# Tuning a minibinder against a Roseobacter N-acetyltransferase

The target is an N-acetyltransferase from Roseobacter, or possibly one domain of it.

Target sequence: MSFRISRADVHEPDVATLLDRHFALMRAQSPPESCHVLPKDELSHPDITLYALREDDVLLAIGAIRDFGPWGEVKSMHTAKEARGRGAARALLDALIASAAAKGMQHLSLETGSGPEHMASRRLYASAGFADCPPFGNYTYDPLSHFMTRAI

Starting binder: MITVLVFPDDDNSLLAALKYEKNGKDYYLFGKYNIKTGKIKFKEDPSLKKLSKEKIEEMKKWMEKGIKLYLKISKNKGEFLIFTEEDLK

This is the structural model for those sequences.
């Protein structure tokens, strides 16, 4: 009952800080050629809608959808360390799916990591109905990448 | 067990996602509510293919209840609210 979700701007101070932490973490965990995290200037693209989930004005999670018309890509899902285990990531993901459905998208896809440090993310997506898939869009096979998709 | 998530899409519409959980499986119904006309456009997630038409119609009624409650109690622009069956009874 206390979670609040809204569209977010990359320049909001708390959002910018969390995005900087997310970007730095992803770049530290993967070789450059395998790292697909979007920098803040690319998250400002008109085809991308960024959402923030807050509780009592405290930012708990961020996530974005890139709109490709008949389908979308989930990007930049990140939960603040302090907010883990509270259902924030799943609540935000459910809102992203609802937004995609309302826009008439026929499916959502995503890329995440295949290593053990990304197992929680893969389980989160599976719990929301995503299943493994081949690379999509401009992605190519990469043993460090795990691709998932969900019909809507 | 049912939960209904409601939040604004734009100034004229609300989005809703209903999650029905049974036997460890989740079933989803989505909707877009037009504030001016009062009409809901439903989207049945593929998960609903295994449910009866009666259950799906019941889920639509639960979603309508959640949207109506959101409109009654929401105080903050952009506010996202989650309702349980107990909230909606």
């Amino acid at each position: 009952m206390s979670f609040r979700i809204s569209r977010a701007d990359v320049h909001e101070p708390d959002v910018a800080t969390l995005l900087d932490r997310h970007f730095a973490l992803m770049r530290a965990q993967s070789p450059p050629e395998s790292c697909h995290v979007l920098p803040k200037d690319e998250l400002s693209h008109p085809d991308i809608t960024l959402y923030a989930l807050r509780e009592d004005d405290v930012l708990l999670a961020i996530g974005a959808i890139r709109d490709f018309g008949p389908w979308g890509e989930v990007k930049s899902m990140h939960t603040a360390k302090e907010a883990r285990g509270r259902g924030a990531a799943r609540a935000l993901l459910d809102a992203l799916i609802a937004s995609a459905a309302a826009k008439g998208m026929q499916h959502l896809s995503l890329e995440t990591g295949s290593g053990p440090e990304h197992m929680a993310s893969r389980r989160l997506y599976a719990s929301a109905g995503f299943a493994d898939c081949p690379p999509f869009g401009n992605y190519t096979y990469d043993p460090l990448s795990h691709f998932m998709t969900r019909a809507i | 067990m049912i939960t209904v998530l409601v939040f604004p899409d734009d100034d004229n519409s609300l989005l809703a996602a209903l999650k029905y959980e049974k036997n460890g499986k989740d079933y989803y119904l989505f909707g877009k509510y037009n504030i001016k006309t009062g009409k809901i456009k439903f989207k049945e997630d593929p998960s609903l293919k295994k449910l009866s038409k009666e259950k799906i119609e019941e889920m639509k009624k639960w979603m309508e209840k959640g949207i109506k409650l959101y409109l009654k109690i929401s105080k903050n622009k952009g506010e996202f609210l989650i309702f349980t069956e107990e909230d909606l009874k």

All structures and outcomes here are computed, not measured, with each effect judged by comparing predicted interfaces.

## Trial 1: D9L, L15V, F80I

Binder Asp9 forms a salt bridge and backbone hydrogen bond with target Arg7. Leu15 rests on the target's Ser99 and Ala102, and Phe80 on its Arg4, Ile5 and Ala95.

The substitutions are predicted to be harmless but no improvement, so the starting design remains the current lead. Leu9 and Val15 meet target Ala102, while Ile80 meets target Ile5 and Tyr51. New hydrophobic packing may offset the lost charge pair.

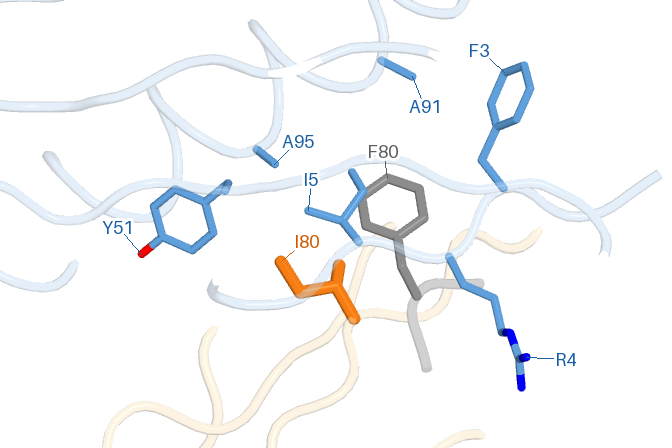
F80I near target Arg4, Ile5 and Tyr51, with the old side chain gray, the new one orange and target residues blue. The close-ups each come from a single predicted structure, whose polar contacts are dashed; a bond that most other predictions lack is treated as absent in the text.

## Trial 2: F7Y, A17W, P46G

Binder Phe7 covers the target's helical Ala95 and Ala98, Ala17 grazes target Ala98, and Pro46 sits against target Ala151 and Ile152.

Computed binding goes down, and no reliable pose emerges. Tryptophan may crowd the helix, or glycine may loosen the binder's loop.

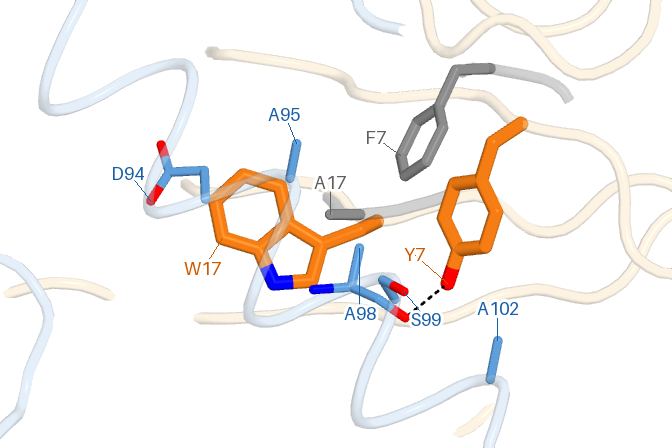
F7Y and A17W beside target Asp94, Ala95 and Ala98.

## Trial 3: A16R, E79P, L81Y

Binder Glu79 lies in a loop against target Arg4. The strand residues Ala16 and Leu81 have no lasting target contact.

This variant ranks worse and cannot be placed with confidence. Proline removes a negative charge near the arginine and restricts the backbone, either of which could contribute.

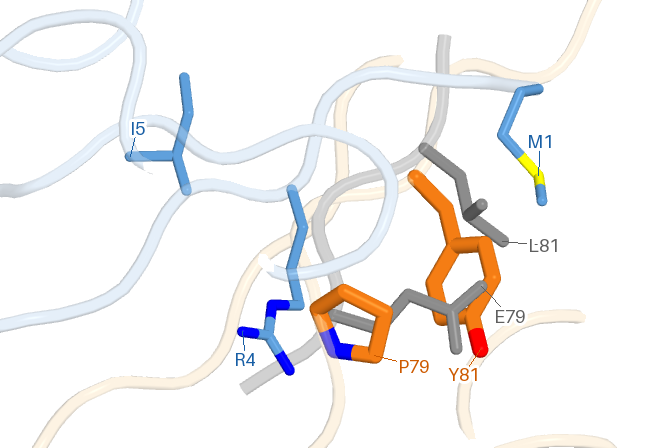
E79P and L81Y near target Met1, Arg4 and Ile5.

## Trial 4: F7L, F30N, L81Y, D87I

Binder Phe7 and Phe30 cover a target helix, the first at Ala95 and Ala98, the second at Ile97, Ala98 and Ala101. Leu81 and Asp87 make no steady contact.

Predicted binding is weaker, with an uncertain pose. Removing both rings probably leaves this nonpolar patch poorly covered.

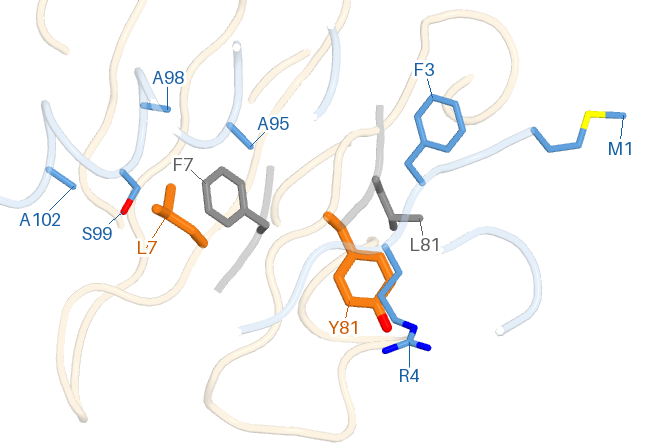
F7L and L81Y with target Phe3, Arg4, Ala95 and Ala98.

## Trial 5: D9L, K43R, G78D, F80I

Binder Asp9 pairs with target Arg7. Lys43 touches target Ala101 and Ile152 and hydrogen-bonds to the backbone of target Met105. Gly78 brushes the target's first strand, against which Phe80 rests.

The set is predicted to be harmful, and its placement is unresolved. D9L and F80I were tolerated in trial 1, so suspicion falls on K43R, G78D or the combination.

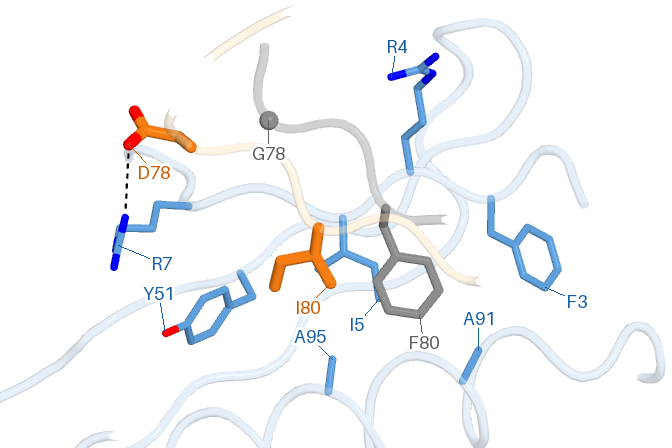
F80I and G78D near target Ile5, Arg7 and Tyr51.

## Trial 6: D26N, K43W, N76Q

Binder Asp26 forms a salt bridge with target Arg90, Lys43 reaches the backbone of target Met105, and Asn76 skims target Arg4.

The design ranks worse and finds no dependable pose. Asparagine cannot keep the salt bridge, and a rigid tryptophan may fit badly where a flexible lysine lay.

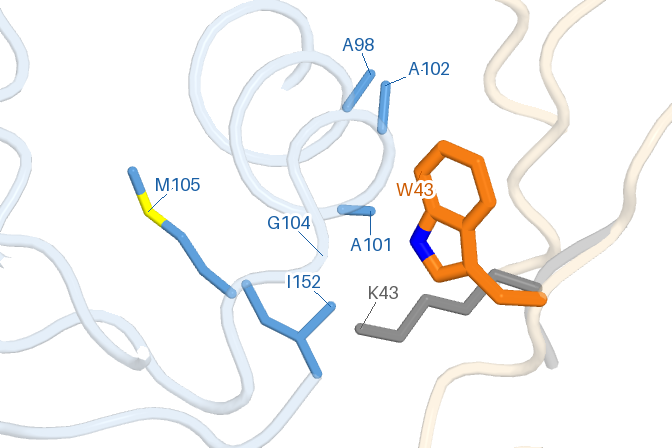
K43W, laid onto the earlier design's pose, near target Ala101, Met105 and Ile152.

## Trial 7: F7N, D9Y, Y28A, D45K

Binder Phe7 lies on the target helix, Tyr28 hydrogen-bonds to target Arg90, and Asp9 and Asp45 pair with target Arg7 and Arg150, respectively.

Computed binding drops, with no trustworthy pose. Plausibly, too much support goes at once, and Lys45 could also repel the arginine that aspartate attracted.

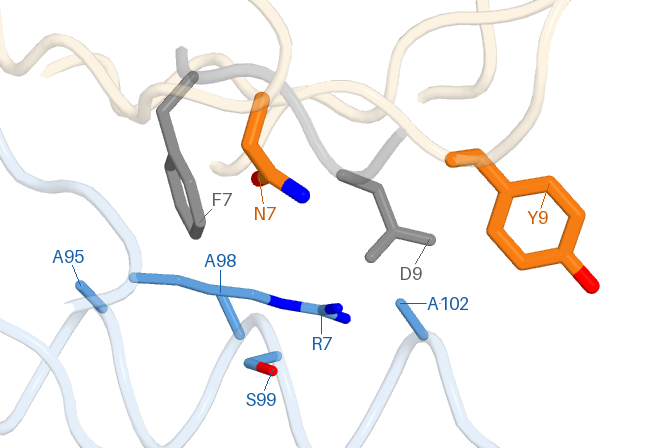
F7N and D9Y near target Arg7, Ala95 and Ala98.

## Trial 8: D9R, E79V, I82V

Binder Asp9 and Glu79 adjoin target Arg7 and Arg4, respectively, while Ile82 only grazes target Met1.

Weaker binding is predicted, and the pose is unsettled. Exchanging two acids for a base and a nonpolar residue may suit this arginine-bearing edge poorly.

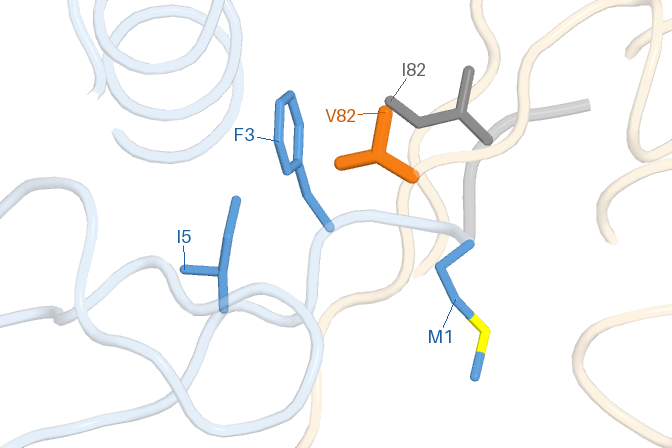
I82V beside target Met1, Phe3 and Ile5.

## Trial 9: N23D, K25Q, K50N, S74K

Binder Lys25 sits in the third strand, and Asn23, Lys50 and Ser74 lie in loops. None touches the target consistently.

Computed binding goes up sharply, and this variant becomes the current lead. The new residues also lack steady contacts, while Lys43 loses its bond to target Met105 and Phe80 leaves target Ala95. The contacts do not explain the gain.

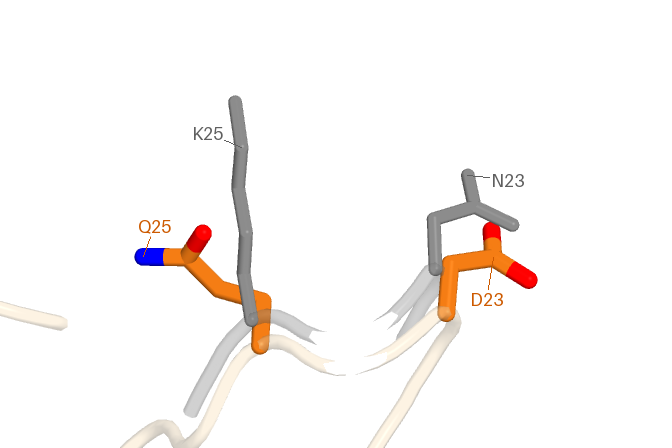
N23D and K25Q, with no target residue close enough to draw.

## Trial 10: D9N, K77D, F80I

In the current lead, Asp9 pairs with target Arg7, Lys77 brushes target Arg4, and Phe80 lies on target Arg4 and Ile5.

Predicted binding is much weaker. Ile80 gains a backbone hydrogen bond to target Ile5 and reaches target Tyr51, but Asn9 and Asp77 hold no contact. Phe7 also slips off target Ala95, so the losses may outweigh the new bond.

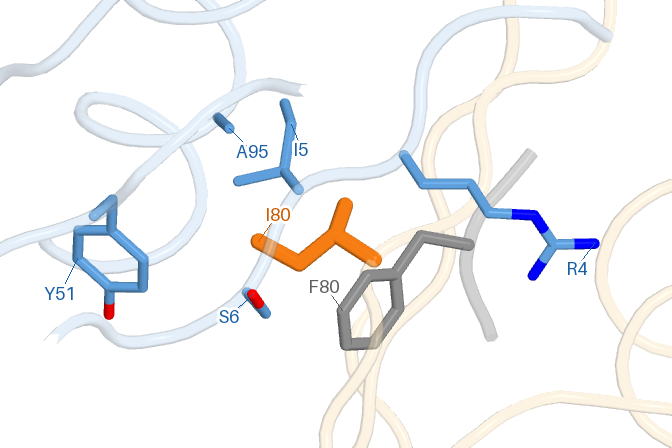
F80I beside target Arg4, Ile5 and Tyr51.

## Trial 11: K43R, Y70F, F80I, E86D

Binder Lys43 rests on target Ala101 and Ile152, and Phe80 on target Arg4 and Ile5. Tyr70, in the binder's helix, and Glu86 have no steady partner.

The result ranks far worse. Arg43 hydrogen-bonds to the target backbone at Ala101 and Ile152, and Ile80 at Ile5. The binder shifts, however, parting Asp9 from target Arg7. Added hydrogen bonds evidently do not guarantee a better prediction.

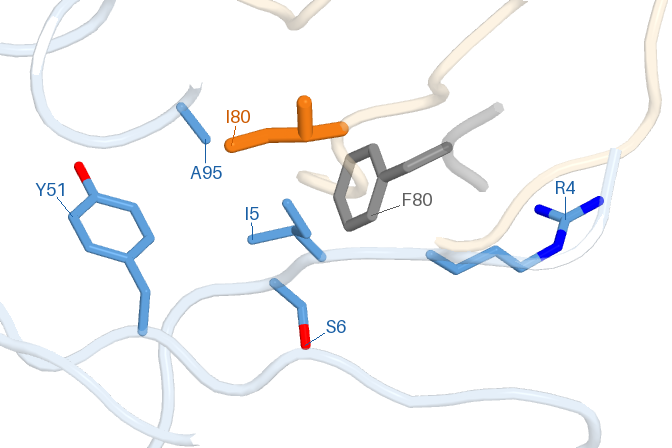
F80I near target Ile5, Ser6 and Tyr51.

## Trial 12: D9Q, L15Y, D26T, Y28K

Binder Asp9 pairs with target Arg7, Leu15 touches target Ser99, and both Asp26 and Tyr28 engage target Arg90.

These substitutions are predicted to be very harmful. In a shifted pose, Gln9 and Tyr15 meet target Ala102, Thr26 has no partner, and Lys28 approaches target Arg150. Charge repulsion there, together with Phe30 leaving target Ile97 and Ala98, could account for the decline.

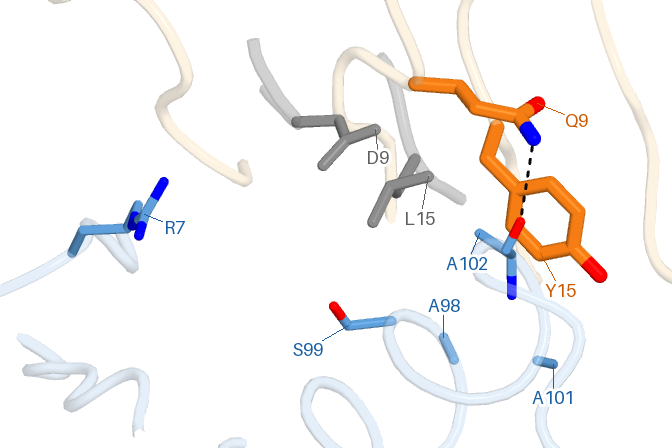
L15Y and D9Q near target Arg7, Ser99 and Ala102.

## Trial 13: S47V, G78D, F80I

Binder Ser47 is a loop residue without steady contact. Gly78 skims target Arg4, and Phe80 lies against target Arg4 and Ile5.

Computed binding falls steeply. Ile80 bonds to the backbone of target Ile5, but Asp78 only brushes that strand. The binder moves and loses the Asp9 salt bridge, perhaps because the loop accommodates aspartate less easily than glycine.

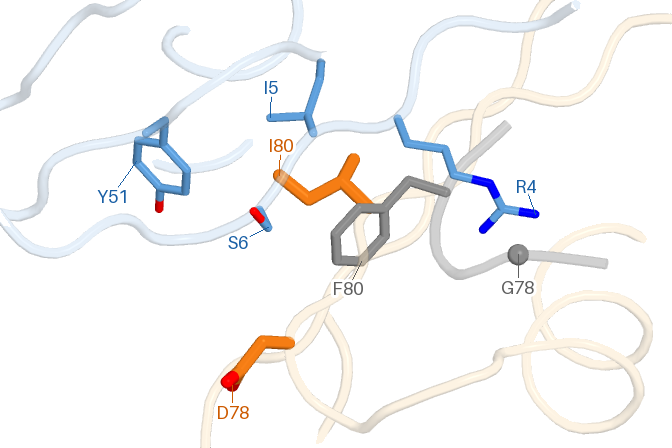
F80I and G78D along target Arg4, Ile5 and Ser6.

## Trial 14: Y20L, I35K, K77E, F80I

Binder Tyr20 and Ile35 make no lasting target contact. Lys77 grazes target Arg4, and Phe80 covers target Arg4 and Ile5.

The current lead stays, as this variant ranks much worse. The pose shifts, and of the new residues only Ile80 engages the target, at Ile5 and Tyr51. Replacing Tyr20 and Ile35 might disturb the binder's own packing, which target contacts would not reveal.

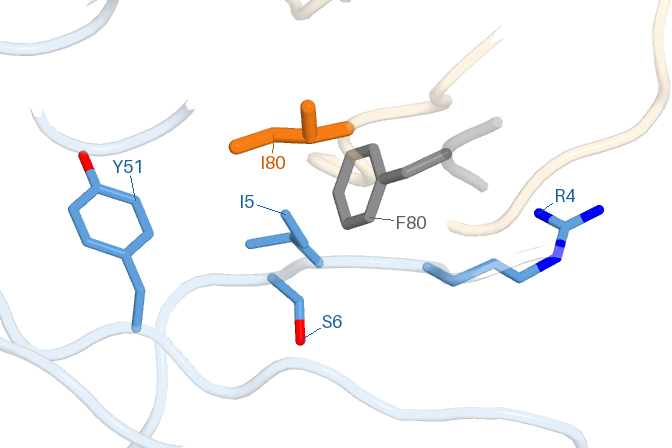
F80I with target Arg4, Ile5 and Tyr51.

## Trial 15: A17Y, P46T, K77R, F80Y

Binder Ala17 skims target Asp94 and Ala98, and Pro46 rests on target Ala151 and Ile152. Lys77 brushes target Arg4, while Phe80 touches target Arg4 and Ile5.

Much weaker binding is predicted. Tyr17 hydrogen-bonds to target Asp94 and Tyr80 reaches target Phe3, but Thr46 keeps only a glancing contact with target Ala151. Losing proline's rigid, nonpolar ring may be part of the cost.

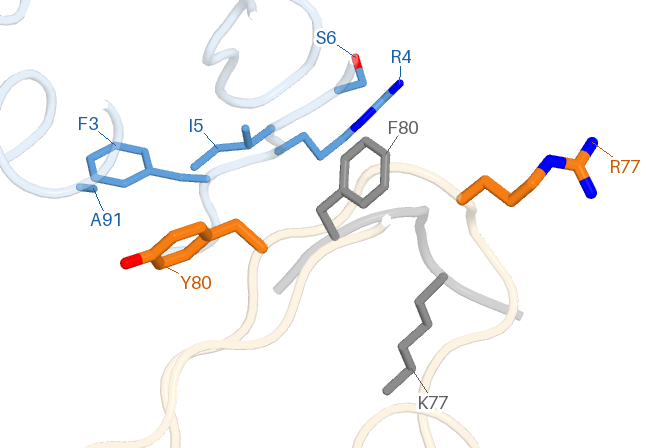
F80Y and K77R near target Phe3, Arg4 and Ile5.

## Trial 16: S47V, I67V, K75H

Binder Ser47 and Lys75 lie in loops, and Ile67 in the helix. None has a steady target partner.

The combination is predicted to be strongly harmful. His75 grazes target Arg4, and the shifted binder loses Asp9's hold on target Arg7, though the cause is unclear. Unchanged Phe80 gains the backbone bond to target Ile5, so that bond does not require isoleucine.

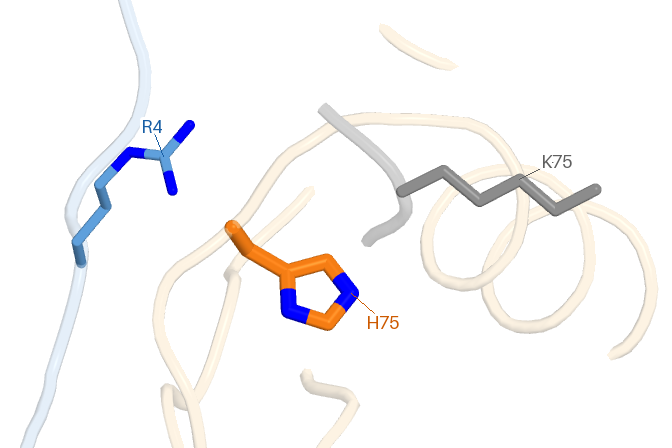
K75H near target Arg4, with the old binder laid onto the new pose.

## Trial 17: L5M, K19Y, K43N, F80T

Binder Leu5 nestles against target Ile5, Asp94 and Ala95, and Lys19 sits near the like-charged target Arg90. Lys43 touches target Ala101 and Ile152, and Phe80 touches target Arg4 and Ile5.

Computed binding goes far down, leaving no credible pose. Shorter polar residues at 43 and 80 probably give up nonpolar packing that any relief of repulsion cannot repay.

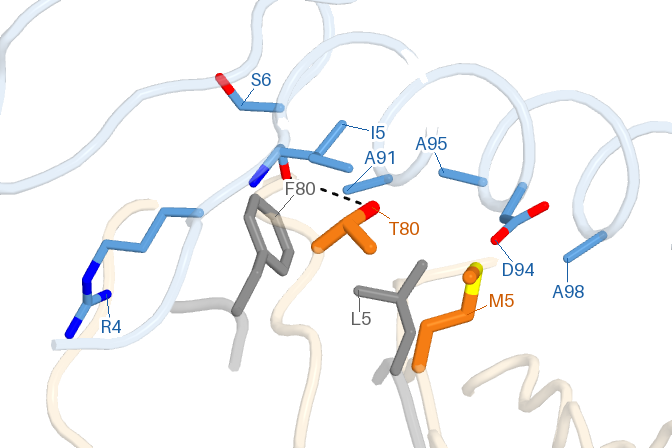
L5M and F80T among target Arg4, Ile5, Asp94 and Ala95.

## Trial 18: L18A, F80I, I82V

Binder Leu18 has no steady target contact. In the fifth strand, Phe80 lies on target Arg4 and Ile5, while Ile82 grazes target Phe3 and Ala91.

Predicted binding is much stronger, making this the current lead. Ile80 and Val82 form backbone hydrogen bonds with target Ile5 and Phe3, respectively, and pack against those side chains. As the binder shifts, Asp9 releases target Arg7, but Asp26 gains a backbone bond to target Ser127.

Isoleucine and valine both favor strands, which may help the binder pair with the target's first strand. Yet F80I and I82V each appeared in poorer variants, and L18A was never tried alone, so the credit belongs to the set.

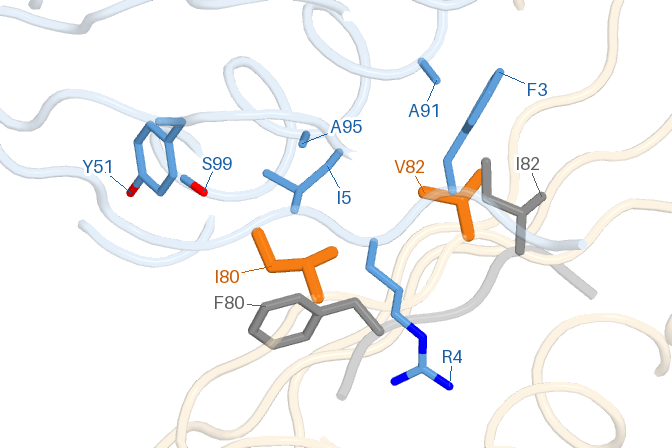
F80I and I82V beside target Phe3, Ile5 and Tyr51.

## What this target wants from a binder

The best design comes from trial 18 and carries N23D, K25Q, K50N and S74K plus L18A, F80I and I82V. It ranks far better than the start, with a confidently predicted interface.

Final binder: MITVLVFPDDDNSLLAAAKYEKDGQDYYLFGKYNIKTGKIKFKEDPSLKNLSKEKIEEMKKWMEKGIKLYLKIKKNKGEILVFTEEDLK

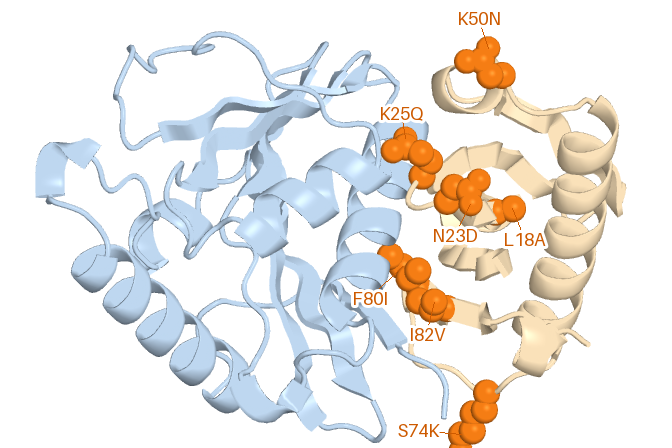
The whole final complex, with the target pale blue, the binder pale orange and side chains that differ from the start as orange spheres.

The predictions favor a binder strand paired with target Phe3 through Ile5, with branched hydrophobic residues at binder positions 80 and 82. They also favor nonpolar cover for the target helix from Ala95 to Ala102, supplied by Leu5, Phe7, Leu15 and Phe30, and Pro46 against target Ala151 and Ile152.

Around that core, complementary charges appear useful. Binder Asp26, Asp45 and Glu79 pair with target Arg90, Arg150 and Arg4, respectively, while binder Lys19 and Tyr28 engage target Asp94. The salt bridge to target Arg7 is dispensable in the final pose.

The predictions discourage stripping aromatic cover from the helix, replacing Pro46, or adding positive charge near the target's arginines. Since every trial combines substitutions, these remain inferences about individual positions.